Substitutions in a minibinder against a Burkholderia LprI-domain protein

The target was a lysozyme inhibitor LprI N-terminal domain-containing protein from Burkholderia, possibly just one domain of it.

Target sequence: MSGNRVMLRWYDETILVLKKIEPQEEPVPTFACAKAVLLTERVICGSFDLAGLDKSVDFSYRQALREARQNPADVVEIRRQQSAWLGERNRCGSDADCIQAAMKRQLEWYASKSF

The site combined exposed strands, running roughly from Arg5 to Lys20, with a helical surface that included Asp49, Leu53, Ser56, Lys104, Leu107 and Ala111. The 63-residue binder paired its second strand with the target's strand around Ile15 to Lys19 and set its two helices against the helical surface.

Starting binder: MSKAEEFLNKVRKLAKKLGVDIQIMEKRTSKGIIYYISSPNLEILELILKNVPKVEGIEVIIE

Co-folded model of the target and the binder:
Amino acid sequence: MSGNRVMLRWYDETILVLKKIEPQEEPVPTFACAKAVLLTERVICGSFDLAGLDKSVDFSYRQALREARQNPADVVEIRRQQSAWLGERNRCGSDADCIQAAMKRQLEWYASKSF
Amino acid sequence: MSKAEEFLNKVRKLAKKLGVDIQIMEKRTSKGIIYYISSPNLEILELILKNVPKVEGIEVIIE
């Protein structure tokens, strides 16, 4: 998406406009970029968009664990899913499009779940 | 509350669940209300909009 706006339509002519805003700070993922040794982590550290997706995946993981804490089967499912996803992401190597797609799939998984 | 407000409340809830900062502002025009949803990452915002629970009478169209 090259523009700063995306239009949405509703029955009553109410219109949603999506606006990309420029960040004022450098991207900051949840892991320490100074200690990043994997090519995948280094790519994430250099990309505002991937760093933002990384933060959202990590936040979603922690939130899911908090919501599921009273159900051990759900906690096991969440930990297994996150671990498998981490392997999937890292197998992308330095391929930024692959990394982005993996992060989006994981966020969609969290979006679909209620614990 | 209007259907648009109901939908936007669901957008806020999903954004909070995924840890995504958004701001929603409105502008009144002669043809109705324009809602601006601001995010530093439109890819995540688009993902949220596609995964919000449906609201009767609301169709999300991304052009």

All structures and binding changes here were computed from modelled interfaces, and none was measured. Each trial was compared with the best binder so far, called the working design.

Trial 1. L49F replaced a leucine in the binder's second helix that rested against target Leu18. The substitution sharply lowered predicted affinity. The variant could not be placed reliably on the target, possibly because the ring was too bulky for this spot. Leu49 stayed.

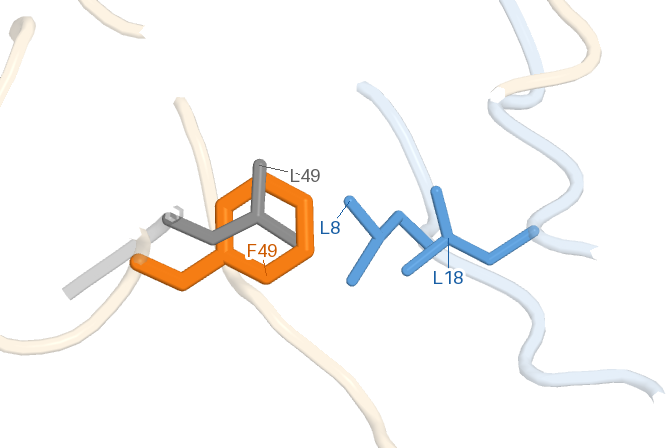
L49F near target Leu8 and Leu18, with the old side chain in gray, the new one in orange and target residues in blue. Each close-up shows one of several predicted models, with close polar atoms joined by dashes; the description keeps to bonds found in a majority of the models.

Trial 2. I44V shortened a second-helix residue that contacted target Leu53. With valine in place, predicted affinity held about level. Val44 still reached Leu53, which suggested that the extra methyl group contributed little. The working design kept Ile44.

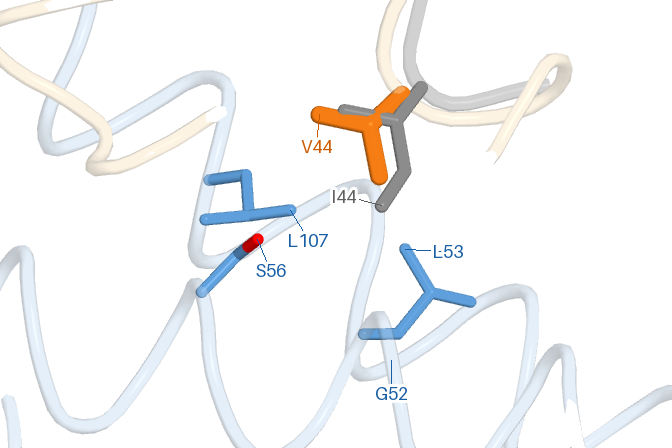
I44V near target Gly52, Leu53, Ser56 and Leu107.

Trial 3. I33K altered the binder's second strand, where Ile33 shared a backbone hydrogen bond with target Ile15. According to the model, binding increased. Lys33 only brushed target Glu13 and Thr14, and the nearby strand pairing loosened, so the contacts did not readily explain the gain. A positive charge near Glu13 may have helped. I33K was carried forward.

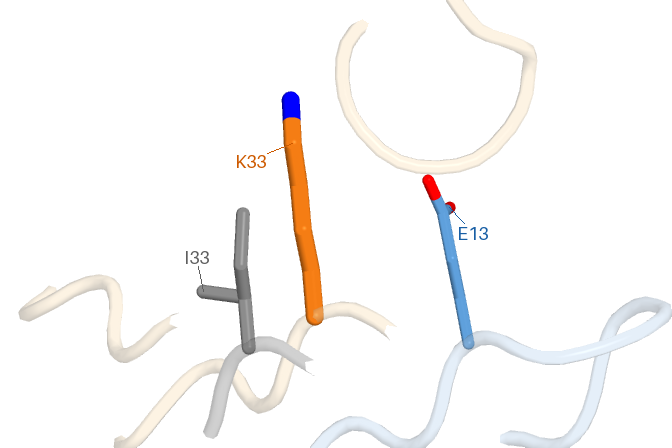
I33K beside target Glu13.

Trial 4. E43I removed a second-helix glutamate that formed a salt bridge with target Lys104. The substitution raised predicted affinity. Ile43 lay against target Asp49, Leu53, Gln100 and Lys104, and Lys33 regained the backbone bond to target Ile15. Covering Leu53 and the carbon portions of the polar side chains was probably worth more than the salt bridge. E43I joined the working design.

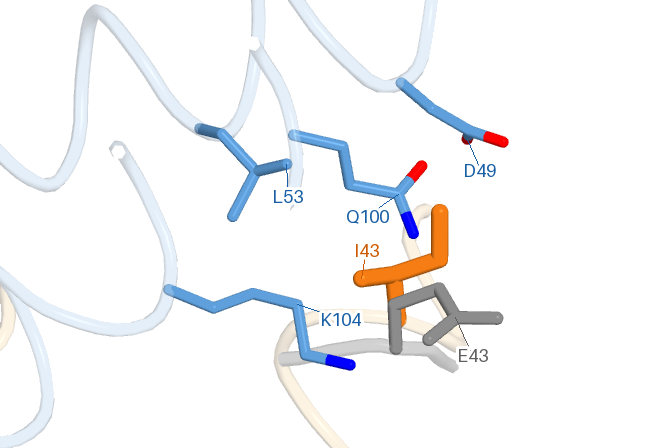
E43I among target Asp49, Leu53, Gln100 and Lys104.

Trial 5. L14V, I37L and I43L were made together. Binder Leu14, in the first helix, had touched target Ala111; Ile37, in the second strand, had met target Leu18 and paired with Val17 and Lys19; Ile43 had covered the patch around Leu53. Predicted affinity fell steeply. Val14 hardly reached Ala111 and Leu43 lost Leu53 and Lys104, while Leu37 kept the pairing. Poorer helix packing was a plausible cause, but no single substitution could be blamed. None was kept.

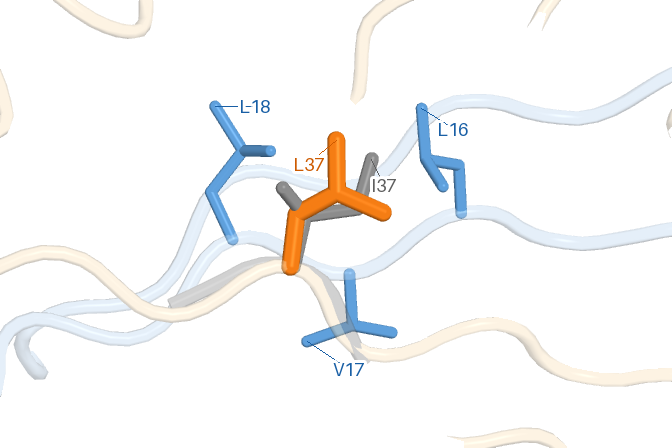
I37L against target Leu16, Val17 and Leu18.

Trial 6. L18F, S38L and N41H came next. Binder Leu18, in the first helix, had hydrogen-bonded through its backbone to target Ser56; strand residue Ser38 had touched target Ile21; loop residue Asn41 had bonded to the backbone of target Asp49. In the model, binding increased. Phe18 kept its bond and added target Leu107 and Ala111, Leu38 spanned Lys19 and Ile21, and His41 lay against Pro27 and Phe48. Ile43 lost contact with Leu53 and Lys104. Broader nonpolar coverage likely helped, though the credit could not be divided. All three were carried forward.

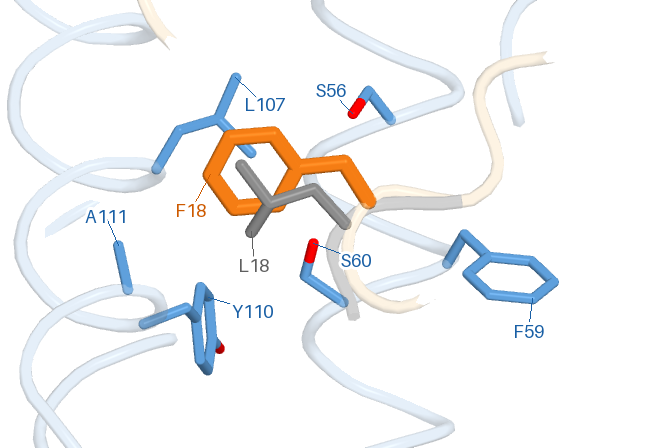
L18F among target Ser56, Phe59, Ser60, Leu107, Tyr110 and Ala111.

Trial 7. E59P changed the binder's third strand, where Glu59 made a backbone hydrogen bond with target Arg9. It cut predicted affinity severely, and no dependable binding arrangement emerged. Proline lacks an amide hydrogen and fits poorly within strands, so it probably disrupted this pairing. Glu59 was retained.

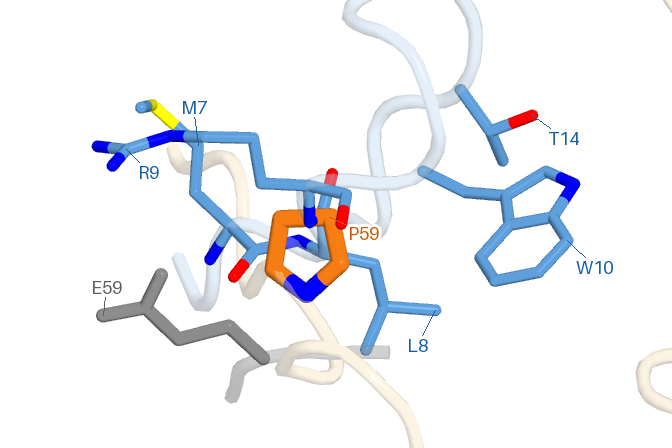
E59P, overlaid on the earlier pose, near target Met7, Leu8, Arg9 and Trp10.

Trial 8. F7E, K33T and Y35E were combined. First-helix Phe7 had grazed target Leu8, Lys33 had paired with target Glu13 and Ile15, and Tyr35 had touched target Thr14 while pairing with Ile15 and Val17. Predicted affinity fell. Glu7 made no lasting contact, but Thr33 and Glu35 preserved their predecessors' interactions, leaving the decline largely unexplained. Lost aromatic packing or added negative charge near Glu13 could have contributed. The set was dropped.

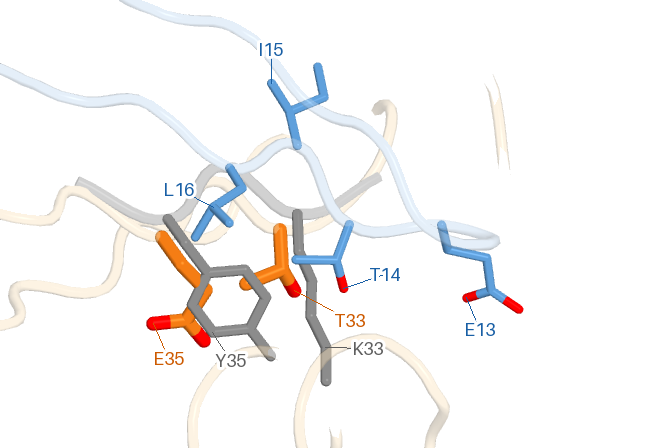
Y35E and K33T alongside target Glu13, Thr14, Ile15 and Leu16.

Trial 9. E56K reversed the charge of a binder loop residue in marginal contact with target Trp10. According to the model, binding was essentially unaffected. Lys56 had no consistent partner on the target, so the sign of the charge seemed to matter little here. Glu56 remained.

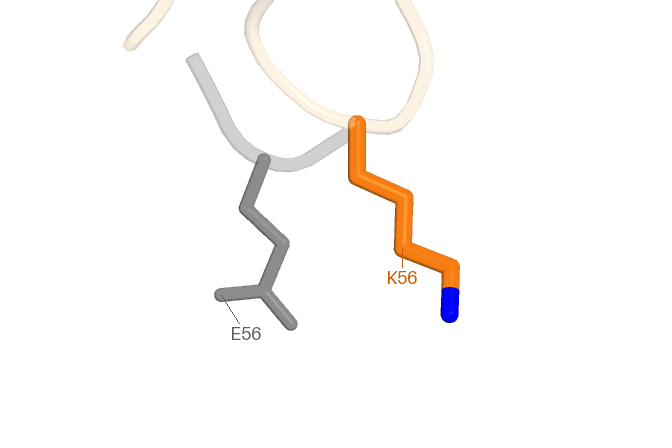
E56K, with the old binder overlaid on the new pose and no target residue close enough to draw.

Trial 10. L8K, L38Y and V60F were introduced together. First-helix Leu8 had skimmed target Leu16, Leu38 had covered target Lys19 and Ile21, and third-strand Val60 had met target Leu8. The combination lowered predicted affinity. Lys8 made no stable contact, Tyr38 kept the same partners, and Phe60 added target Val6. These small shifts did not account for the loss. The working design was unchanged.

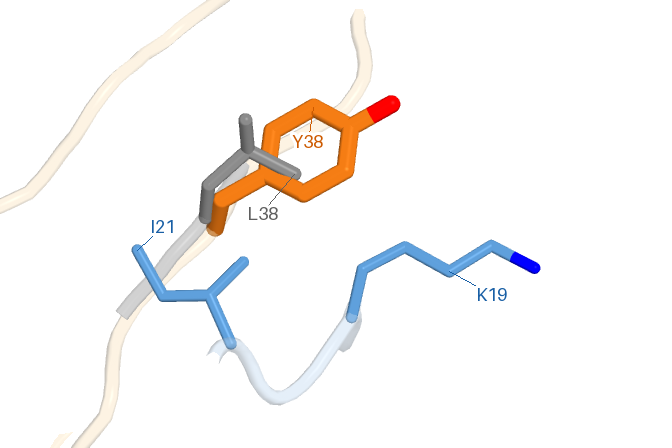
L38Y beside target Lys19 and Ile21.

Trial 11. K17N, Y35R and E56L touched three parts of the binder. First-helix Lys17 had hydrogen-bonded to the backbone of target Tyr110 and Lys113, Tyr35 had lain on target Thr14 within the paired strand, and Glu56 had grazed target Trp10. Predicted affinity dropped sharply, and the binder's placement became uncertain. Asparagine may have been too short for the lysine's bonds, but the three effects could not be separated. All were discarded.

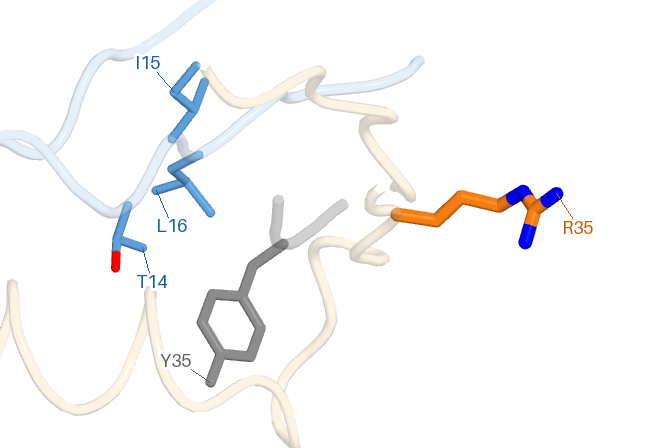
Y35R, overlaid on the earlier pose, near target Thr14, Ile15 and Leu16.

Trial 12. L47K replaced a second-helix leucine nestled against target Lys104, Leu107 and Glu108. Modelled binding decreased greatly, with no trustworthy pose. Although Glu108 offered an opposite charge, the position probably needed a nonpolar side chain against Leu107, and Lys104 could have repelled the lysine. Leu47 stayed.

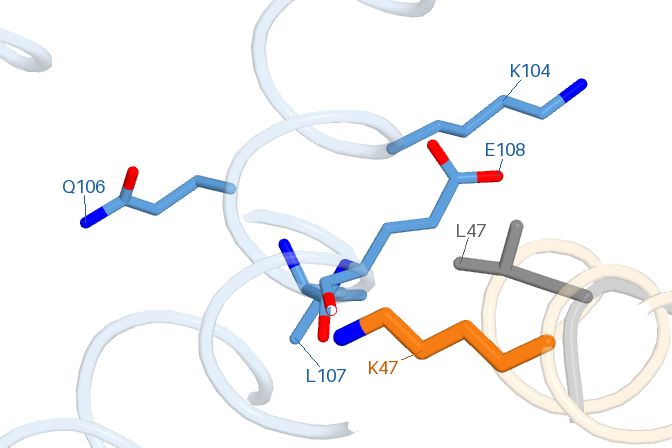
L47K, overlaid on the earlier pose, near target Lys104, Gln106, Leu107 and Glu108.

Trial 13. F18M removed the binder ring that contacted target Leu107 and Ala111, at a position whose backbone bonded to Ser56. It lowered predicted affinity substantially. Met18 retained only Leu107, and binder His41 lost target Pro27. A broad, rigid ring apparently filled this space better than a flexible chain. Phe18 was kept.

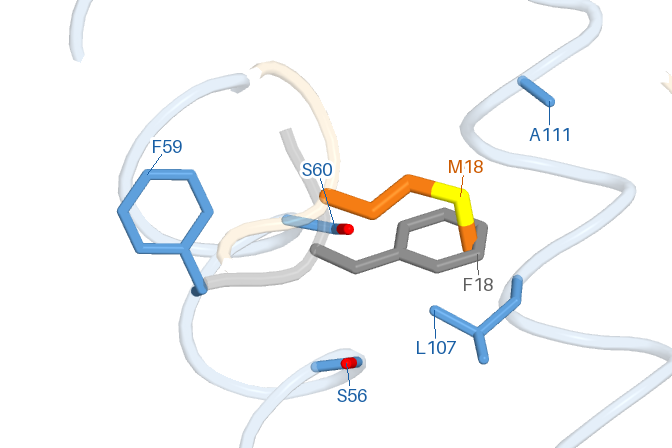
F18M among target Ser56, Phe59, Ser60, Leu107 and Ala111.

Trial 14. I58L changed a binder loop residue that leaned on target Trp10. With leucine there, predicted affinity fell steeply, and the model could not settle on a complex. The two residues are isomers, so isoleucine's branching near the backbone may have mattered for fitting Trp10 or shaping the loop. Ile58 remained.

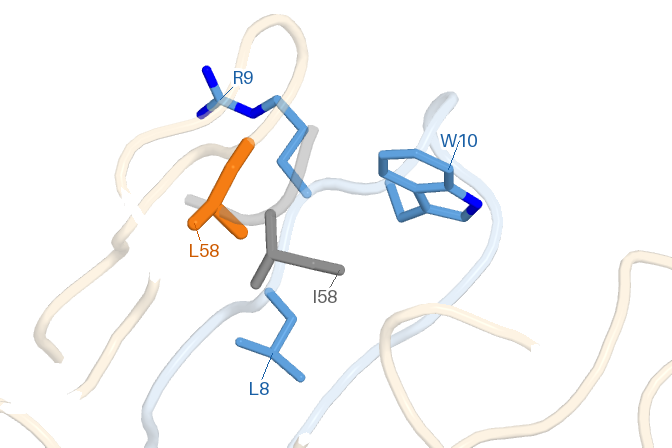
I58L, overlaid on the earlier pose, near target Leu8, Arg9 and Trp10.

Trial 15. I37W enlarged the second-strand residue that contacted target Leu16 and Leu18 and paired with Val17 and Lys19. According to the model, binding decreased markedly. Trp37 kept all of these interactions, so the contacts did not explain the result; crowding by the large ring was one possibility. The substitution was dropped.

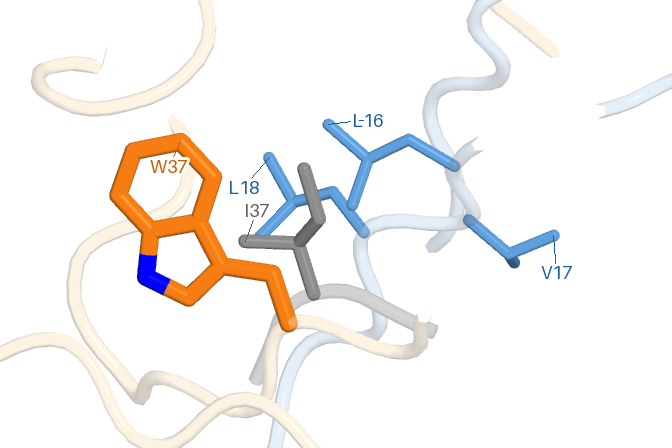
I37W against target Leu16, Val17 and Leu18.

Trial 16. E56G removed the loop side chain that had grazed target Trp10. It caused a large loss of predicted affinity. Gly56 was in faint contact with target Trp10 and Tyr11, and binder His41 lost target Pro27. Because lysine had been tolerated, added loop flexibility seemed a likelier cause than the missing negative charge. Glu56 stayed.

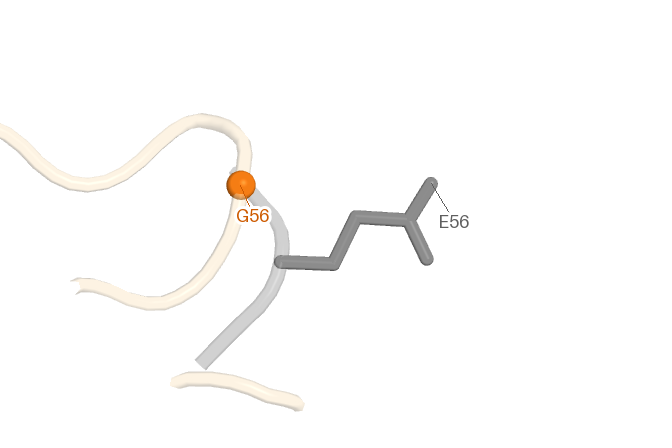
E56G, with no target residue close enough to draw.

Trial 17. L45F replaced a second-helix leucine that touched target Leu18. Predicted affinity fell sharply. Phe45 reached target Lys19 and Lys20 as well as Leu18, so wider contact did not mean a better fit. As at binder position 49, a ring may have been too large beside Leu18. Leu45 was retained.

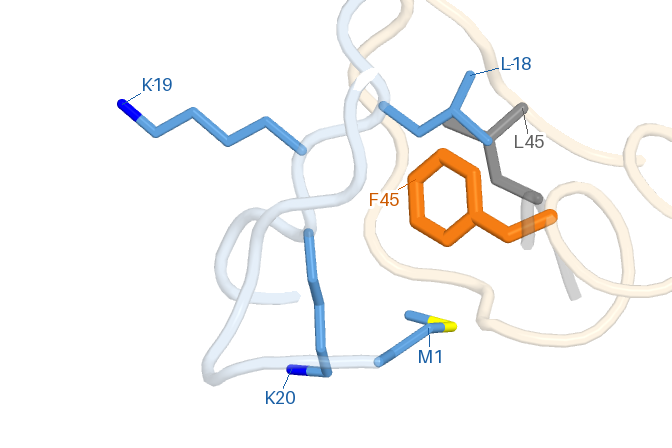
L45F near target Leu18, Lys19 and Lys20, with the old binder overlaid on the new pose.

Trial 18. I37R put a charge in the second strand, where isoleucine had met target Leu16 and Leu18 and paired with Val17 and Lys19. In the model, binding decreased greatly. Arg37 contacted target Ile21 instead, and binder residues 33, 35 and 37 lost backbone bonds. The strand appeared to have shifted, perhaps to avoid burying the charge. With the tryptophan result, this suggested a need for a compact nonpolar residue. Ile37 stayed.

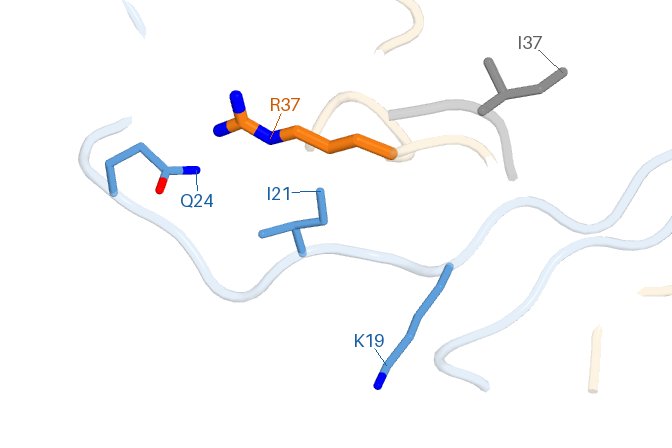
I37R near target Lys19, Ile21 and Gln24, with the old binder overlaid on the new pose.

The best design overall was the one from trial 6, carrying L18F, I33K, S38L, N41H and E43I. It was predicted to bind far better than the starting binder, and its interface was modelled with confidence.

Final binder: MSKAEEFLNKVRKLAKKFGVDIQIMEKRTSKGKIYYILSPHLIILELILKNVPKVEGIEVIIE

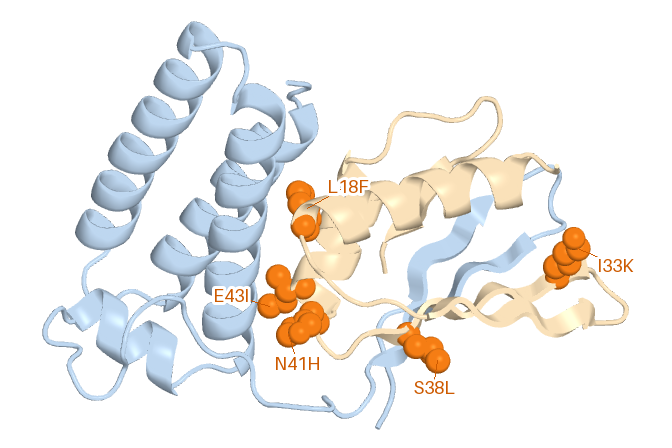
The final complex, with the target in pale blue, the binder in pale orange and side chains that differ from the start as orange spheres.

The predictions favored a binder that paired its backbone with both target strands: binder residues 33 to 39 along Glu13 to Ile21, and residues 59 and 61 with Arg9 and Met7. Around target Leu18, they favored medium-sized aliphatic side chains, namely Ile37, Leu45 and Leu49. On the target's helices, they preferred Phe18 against Leu107 and Ala111, Leu47 against Leu107, and isoleucine over glutamate at position 43, while position 44 accepted isoleucine or valine. Target Trp10 was best met by Ile58, and lysine beat isoleucine at position 33, near target Glu13. Leu38 and His41 belonged to a favorable combination but were never tested alone.

The predictions argued against large rings at binder positions 37, 45 and 49, positive charges at 37 and 47, proline at 59 and glycine at 56. Even the conservative-looking F18M and I58L were predicted to be costly, so side-chain shape appeared to matter as well as hydrophobicity.